# Mutating a nanobody against the phosphatase cnrN

The target was the tensin-type phosphatase domain of cnrN, a phosphatidylinositol 3,4,5-trisphosphate 3-phosphatase from Dictyostelium discoideum.

Target sequence: FKSKEMDLDLDLSYITDNILAMGFPGTGLEASWRNSIDDVCELLKQKHHGKYMIWNLSERVYDYSKLNNQILEFPFLDHHPPPLSLLFEIVNSLSNWLKADAENVAVVHCKGGKGRTGTIICCYLYYSCQFEIMDDAKNHFAEKRSKMKKGVTQPSQQRYINYFKEIVSGS

Starting nanobody, numbered sequentially along the chain: QLQLVESGGGLVQAGGSLRLSCTASGSSYPMGWFRQGPGKEREFVASIRVLTGKAYYVDSVKGRFTISRDNAKNTLYLQMNSLKSEDTAVYYCAAVPRIDDSALEHWGKGTRVTVSS

In silico complex, binder last:
Amino acid sequence: FKSKEMDLDLDLSYITDNILAMGFPGTGLEASWRNSIDDVCELLKQKHHGKYMIWNLSERVYDYSKLNNQILEFPFLDHHPPPLSLLFEIVNSLSNWLKADAENVAVVHCKGGKGRTGTIICCYLYYSCQFEIMDDAKNHFAEKRSKMKKGVTQPSQQRYINYFKEIVSGS
Amino acid sequence: QLQLVESGGGLVQAGGSLRLSCTASGSSYPMGWFRQGPGKEREFVASIRVLTGKAYYVDSVKGRFTISRDNAKNTLYLQMNSLKSEDTAVYYCAAVPRIDDSALEHWGKGTRVTVSS
């Protein structure tokens, strides 16, 4: 996301109008090469009027008070899928938040905002019936999030996305 | 190997100014300034994005300190104006030579700044 008017240049992508994927928000020196947490806060205040919730999928924490403590922690290992029960828990929490108010936005991040984040978002897009075909959800995420259009590449994450699809579809 | 060479510290009266410099060997790295006052933990002061030049500051120095970078000289500056006694600290230049999972910070030896009332 880039805006000269807001003086923002973020590693952050709108996957849909109300689902955002981003890289890890940093402070201090880390803000010089990651997303600045202050800049993320500015985007969410200006564009979404504070109607946001953050899903932190990483194993790192940060000063949540800078984002009004509007963070949910769902850590799982980098380069790995979550356990299936956790995957459903995260998708259900996204669904509940987004259904509560049409103006609500969900911000999902891990470290890079790609593998782990893409796993969760693709499953939600399929679960919420925005895509009838899981491969279309994966391609949409890849187009919105990655310059190389690769998206979720880890074989185990792709396997768990398929398991999720099979359970939801009844096959 | 990354070498960080700091300079510009000294004794200054309150209300005065100092300019700190830090020269890094090698490529352009993410860099910033930290400080450690007497009996305090090391705290972030300022950093600057390499590509955009956007600066980030701790609240206590906003409007008084300005970070800048000369990419051709690989040199980081901290212009400190309107100095206060609470700005007395050892000031450290920091750099991150590899942006990986650990992102280990390299530190200079520090330069002492003393602000007399």

All structures and binding effects here were computed rather than measured, and they may be mistaken.

## K54R

The binder's K54 formed a salt bridge with target D39 and a hydrogen bond to the backbone of target D7. The model suggested that K54R left affinity lower than in the starting design, our initial template. The variant could not be placed confidently on the target, so its contacts could not explain why such a conservative swap hurt.

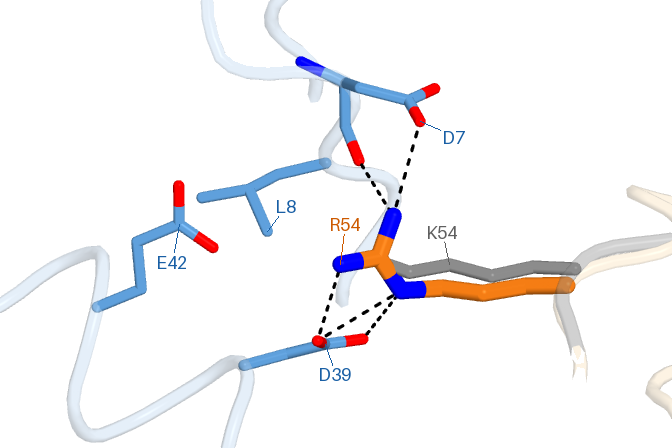
K54R beside target D7, L8, D39 and E42, with the old side chain in gray, the new one in orange and target residues in blue. These views use one predicted model apiece and draw its polar contacts as dashes; the description keeps to bonds found in a majority of the models.

## K54Y

Tyrosine replaced the same lysine, the partner of target D7 and D39. The K54Y variant was predicted to be a weaker binder than the template. No reliable binding arrangement emerged, though losing a positive charge beside two aspartates was a plausible cause.

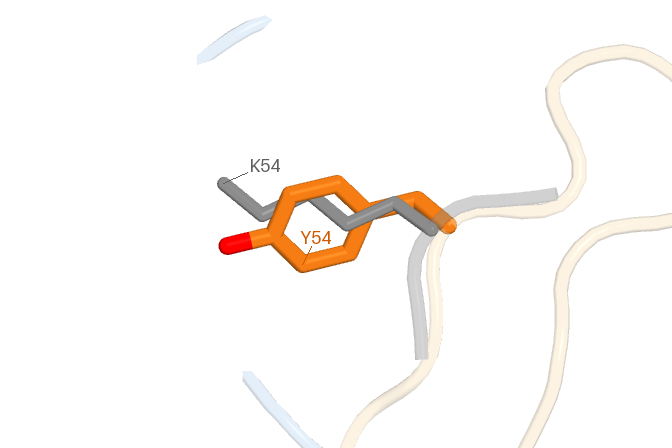
K54Y, with the old binder laid onto the new pose and no target residue close enough to draw.

## L51S, S102D and L104D

The binder's L51, S102 and L104 had no consistent contact with the target. Together, L51S, S102D and L104D rendered the binder more potent in the prediction, and this variant became the template.

S51 hydrogen-bonded to target D9, D102 grazed target K111, and D104 stayed unengaged. Binder R49 and Y56 gained packing against target W33 and S32, respectively, while binder D101 traded its salt bridge to target K111 for a backbone hydrogen bond. A small hydroxyl probably suited the target's acidic strand better than leucine did, but no mutation was tested alone.

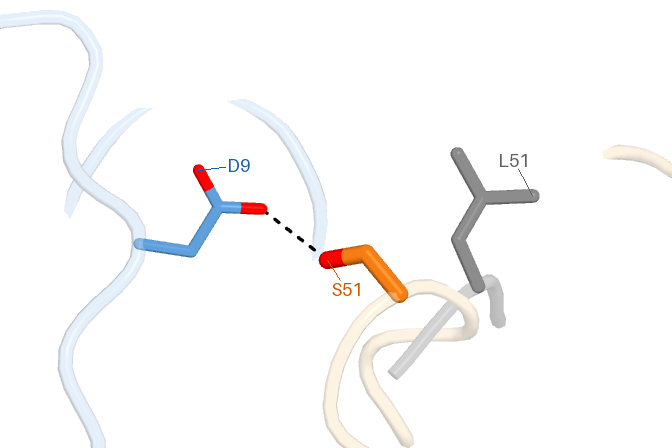
L51S beside target D9.

## K54R and P97R

K54R returned, now with P97R. In this template K54 formed a salt bridge with target D39, and P97 had no lasting partner. With both mutations made, recognition of the target was predicted to improve, and the pair was carried forward.

R54 formed salt bridges with target D7, D39 and E42 and hydrogen bonds to the backbone of M6 and D7. R97 stayed unengaged, but binder R98 replaced I99 against target W33, and binder D101 shifted from target K111 to R34 and G112. Arginine's broad charged tip seemed well suited to the acidic cluster. Since K54R alone had fared worse earlier, any benefit may have depended on P97R or the three preceding mutations.

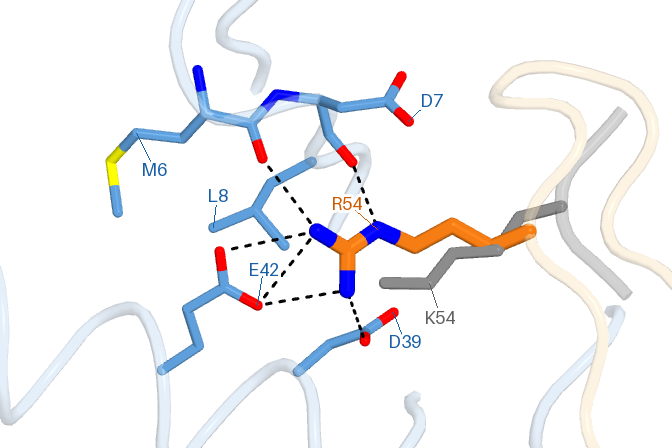
K54R among target M6, D7, L8, D39 and E42.

## R49W, Y56D and V96Y

Binder R49 hydrogen-bonded to the target backbone at A31 and R34, Y56 lay against target A31, S36 and D39, and V96 rested on target L29 and W33. The computed effect of R49W, Y56D and V96Y was strongly unfavorable, and the complex was uncertain. Likely causes included lost backbone bonds, crowding by the new rings, and an aspartate facing target D39.

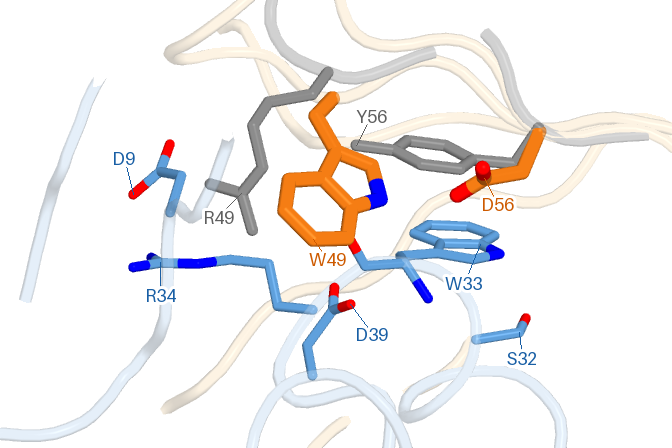
R49W and Y56D near target D9, S32, W33, R34 and D39, with the old binder laid onto the new pose.

## T52H, Y56I and R98M

Binder T52 sat along the target's D7–D9 strand, Y56 hydrogen-bonded to target D39, and R98 leaned on target W33. The model suggested that T52H, Y56I and R98M left affinity far lower than before. It gave no dependable structure. Isoleucine lacks tyrosine's ring and hydroxyl, which may have mattered, though the other mutations could share the blame.

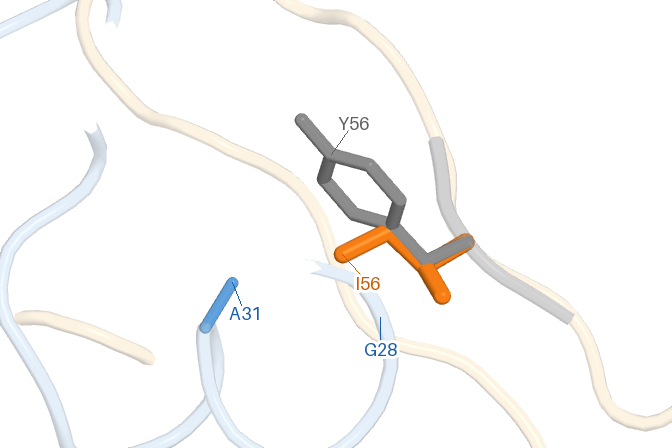
Y56I near target G28 and A31, with the old binder overlaid on the new pose.

## V96I, A103E and D104E

Binder V96 touched target L29 and W33, A103 also met that tryptophan, and D104 had no regular partner. The variant with V96I, A103E and D104E was predicted to be a much weaker binder than the template. Its placement was unreliable, but extra bulk and a charge may have been hard to fit around the target's tryptophan.

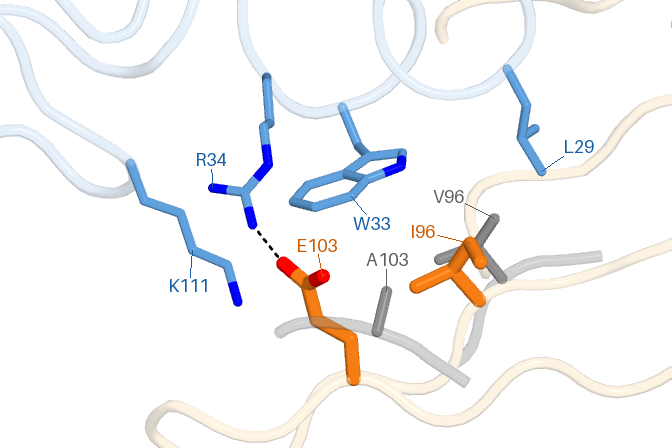
V96I and A103E with target L29, W33, R34 and K111.

## M31Y, T52Y and R54N

Binder M31 brushed target L29 and S32, T52 rested on the target's acidic strand, and R54 bridged target D7, D39 and E42. M31Y, T52Y and R54N were expected to make the binder far less potent, and no convincing complex emerged. Short, neutral asparagine cannot replace those salt bridges, and the tyrosines may have added crowding.

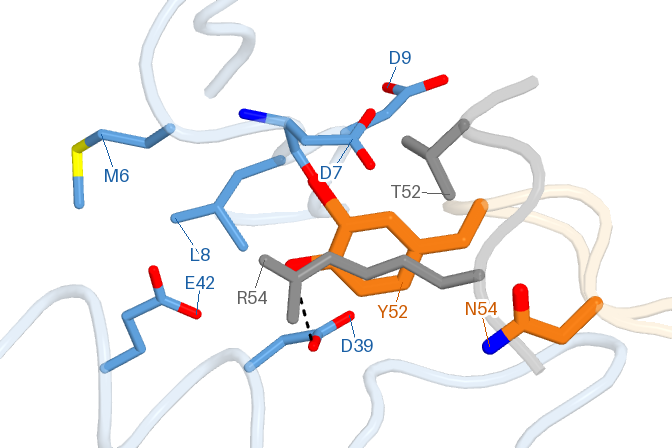
T52Y and R54N beside target M6, D7, L8, D9, D39 and E42.

## S47T and R54Y

Binder S47 hydrogen-bonded to the backbone of target G28 and touched target L29, while R54 held the acidic cluster. With S47T and R54Y made, recognition was predicted to deteriorate sharply. The binding geometry was unresolved. As with K54Y, the missing charge was a likely cause, although threonine's extra methyl could also have interfered.

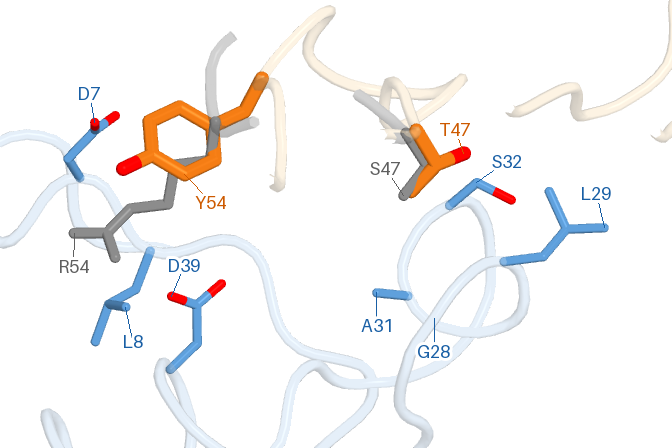
S47T and R54Y with target D7, L8, G28, L29, A31, S32 and D39.

## V96L, R98T and A103Q

The binder's V96, R98 and A103 all lay against target W33. The modelled effect of V96L, R98T and A103Q was heavily unfavorable, with no trustworthy pose to inspect. Enlarging two of these side chains while shortening the third probably spoiled the fit around the ring.

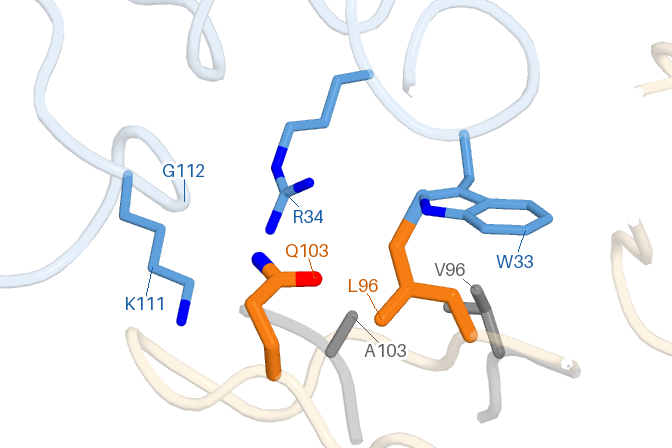
V96L and A103Q near target W33, R34, K111 and G112, with the old binder laid onto the new pose.

## R49Y and D101Q

Binder R49 bonded to the backbone of target A31 and R34 and lay against S32 and W33. Binder D101 made a backbone hydrogen bond with target R34 and touched G112. The model suggested that R49Y and D101Q left affinity much lower, and it could not settle on a complex. Both aromatic replacements of R49 had fared badly, perhaps because neither could reproduce its hydrogen bonds, but neither was tested alone.

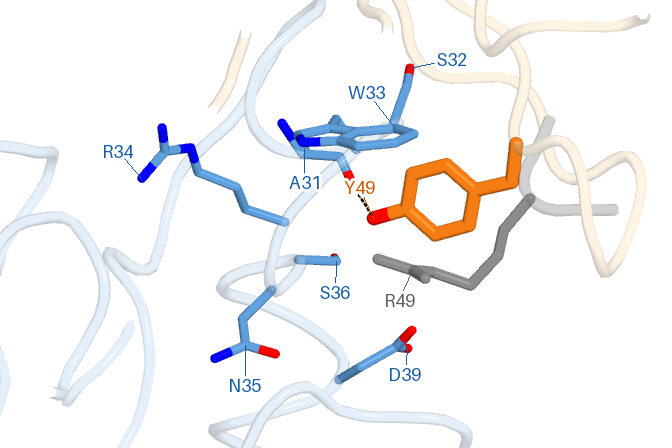
R49Y beside target A31 through S36 and D39.

## P30G

Binder P30 pressed against target W33. The P30G variant was predicted to be a stronger binder than the template, and it took over that role. G30 only skimmed target S32 and W33, so new contacts did not explain the gain. Removing proline's rigid ring may have given the binder loop freedom to settle around the tryptophan.

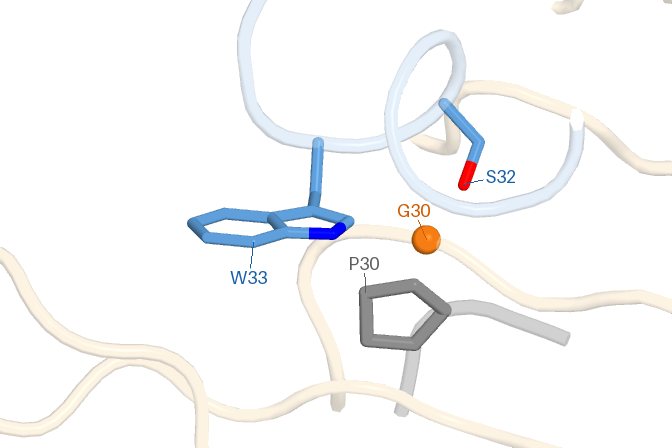
P30G next to target S32 and W33.

## R54W and V96F

Binder R54 paired with target D7, D39 and E42, and V96 nestled against target L29 and W33. R54W and V96F rendered the binder far less potent in the prediction, leaving its position in doubt. Tryptophan removed the charge facing the acids, and phenylalanine was probably too large for valine's space.

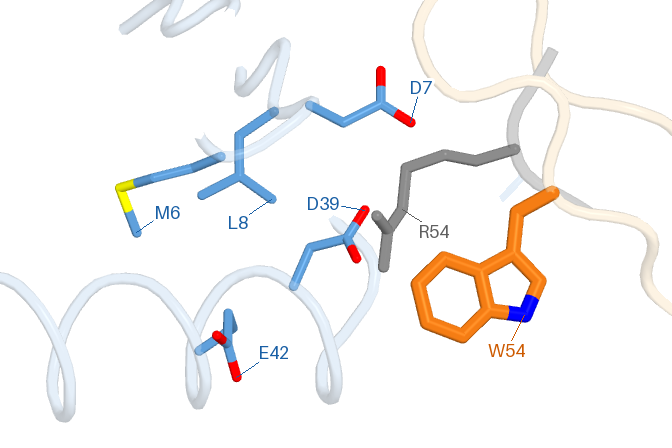
R54W among target M6, D7, L8, D39 and E42.

## I48Q and R98Q

Binder I48 lightly touched target S32, and in this template R98 hydrogen-bonded to the backbone of target W33. With I48Q and R98Q made, recognition was expected to deteriorate.

Q48 kept the faint contact, but Q98 lost the hydrogen bond, although binder R49 gained one to the same target residue. Binder R54 and Y56 lost packing against target D39, and binder D101 and D102 came near target D78. Looser packing and repulsion between these acids may have contributed.

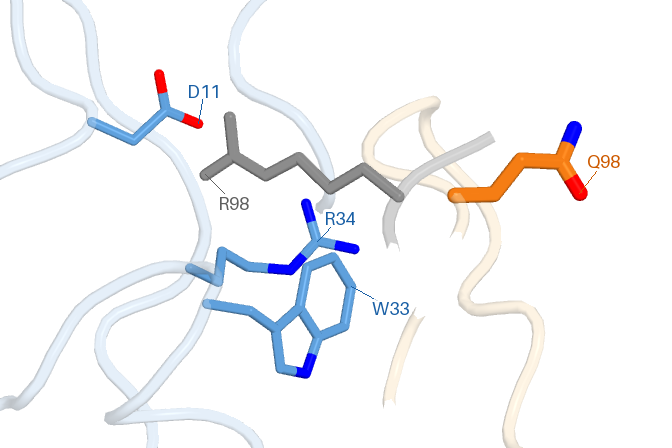
R98Q with target D11, W33 and R34.

## Y29D

Binder Y29 made only glancing contact with target S32 and W33. The computed effect of Y29D was roughly neutral, and the template was retained. D29 touched the same residues just as lightly, suggesting a peripheral position. Elsewhere, salt bridges from binder R98 and D102 to target D11 and R34, respectively, may have offset the lost bond between binder S51 and target D9.

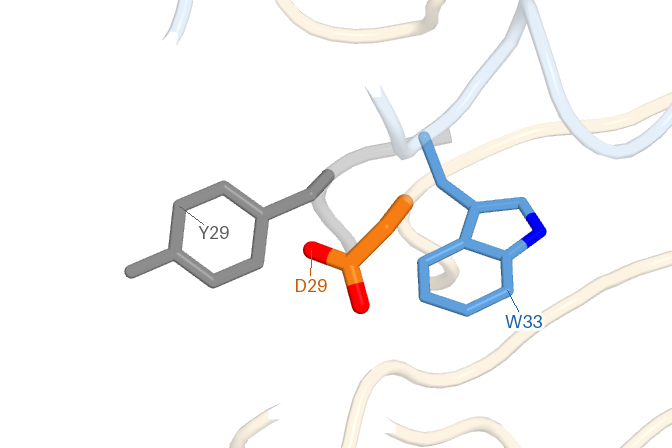
Y29D beside target W33.

## M31Y, S51R and R54G

Binder M31 grazed target L29 and S32, S51 hydrogen-bonded to target D9, and R54 engaged the acidic cluster. The model suggested that M31Y, S51R and R54G left affinity far lower than before.

Y31 remained marginal, and R51 formed a salt bridge with target D9 but approached the positive target K2. G54 made no steady contact, and binder Y56 lost its hold on target D39. An arginine at 51 apparently could not make up for losing the one at 54.

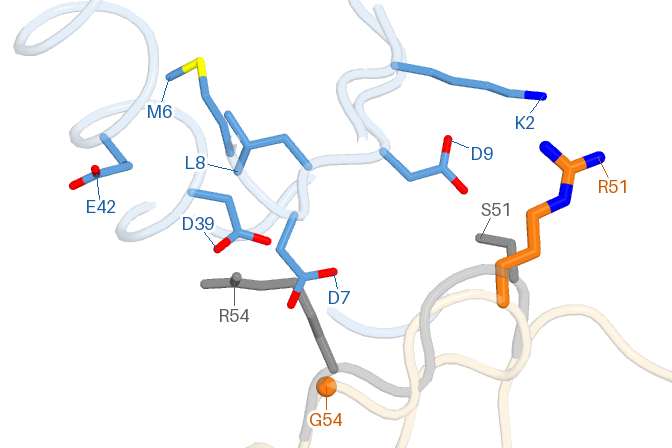
R54G and S51R with target K2, M6, D7, L8, D9, D39 and E42.

## S28T

Binder S28 had no persistent contact with the target. The S28T variant was predicted to bind about as well as the template and was not kept. T28 was equally unengaged, which probably explained the tolerance. Binder R98 gained a salt bridge with target D11 but also neared the positive target residues R34 and K114.

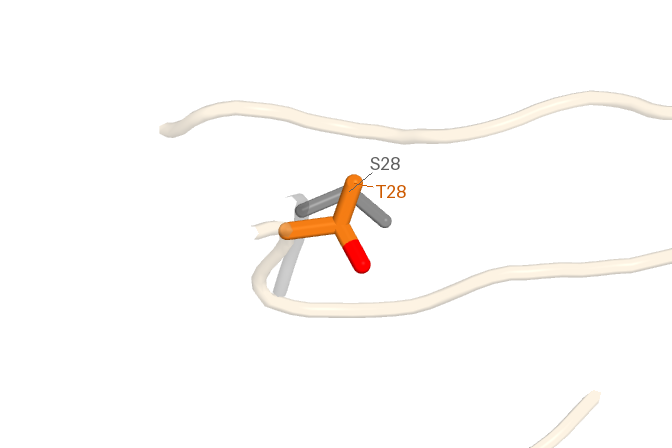
S28T, with no target residue near enough to draw.

## The resulting design and what the target wants

The best design combined P30G, L51S, K54R, P97R, S102D and L104D. It was predicted to bind far better than the start, with moderate confidence in its interface.

Final sequence: QLQLVESGGGLVQAGGSLRLSCTASGSSYGMGWFRQGPGKEREFVASIRVSTGRAYYVDSVKGRFTISRDNAKNTLYLQMNSLKSEDTAVYYCAAVRRIDDDADEHWGKGTRVTVSS

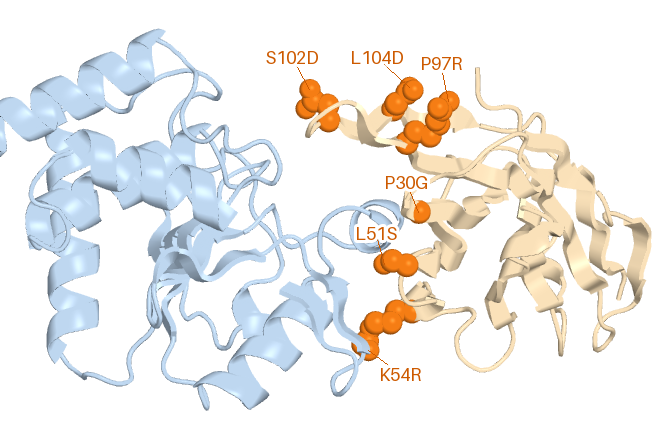
The whole final complex, with the target in pale blue, the binder in pale orange and side chains that differ from the start as orange spheres.

At the target's acidic patch, the predictions favored positive charge and hydrogen-bond donors: binder R54 reaching target D7, D39 and E42, binder Y56 against target D39, and a small polar residue at binder 51 beside target D9. Arginine at 54 came out ahead of lysine only alongside other mutations.

Around target L29 and W33, they favored compact side chains: glycine at binder 30 and the nonpolar V96 and A103. Binder F34 and F44 covered target L29 and G28, while binder S47, R49 and R98 supplied hydrogen bonds to the nearby target backbone. Binder positions 28 and 29 each tolerated the one substitution tried.

The predictions argued against removing the charge at binder 54, replacing R49, Y56 or R98, and enlarging V96 or A103. Most of those warnings came from combined mutations, so the cost of each remained uncertain.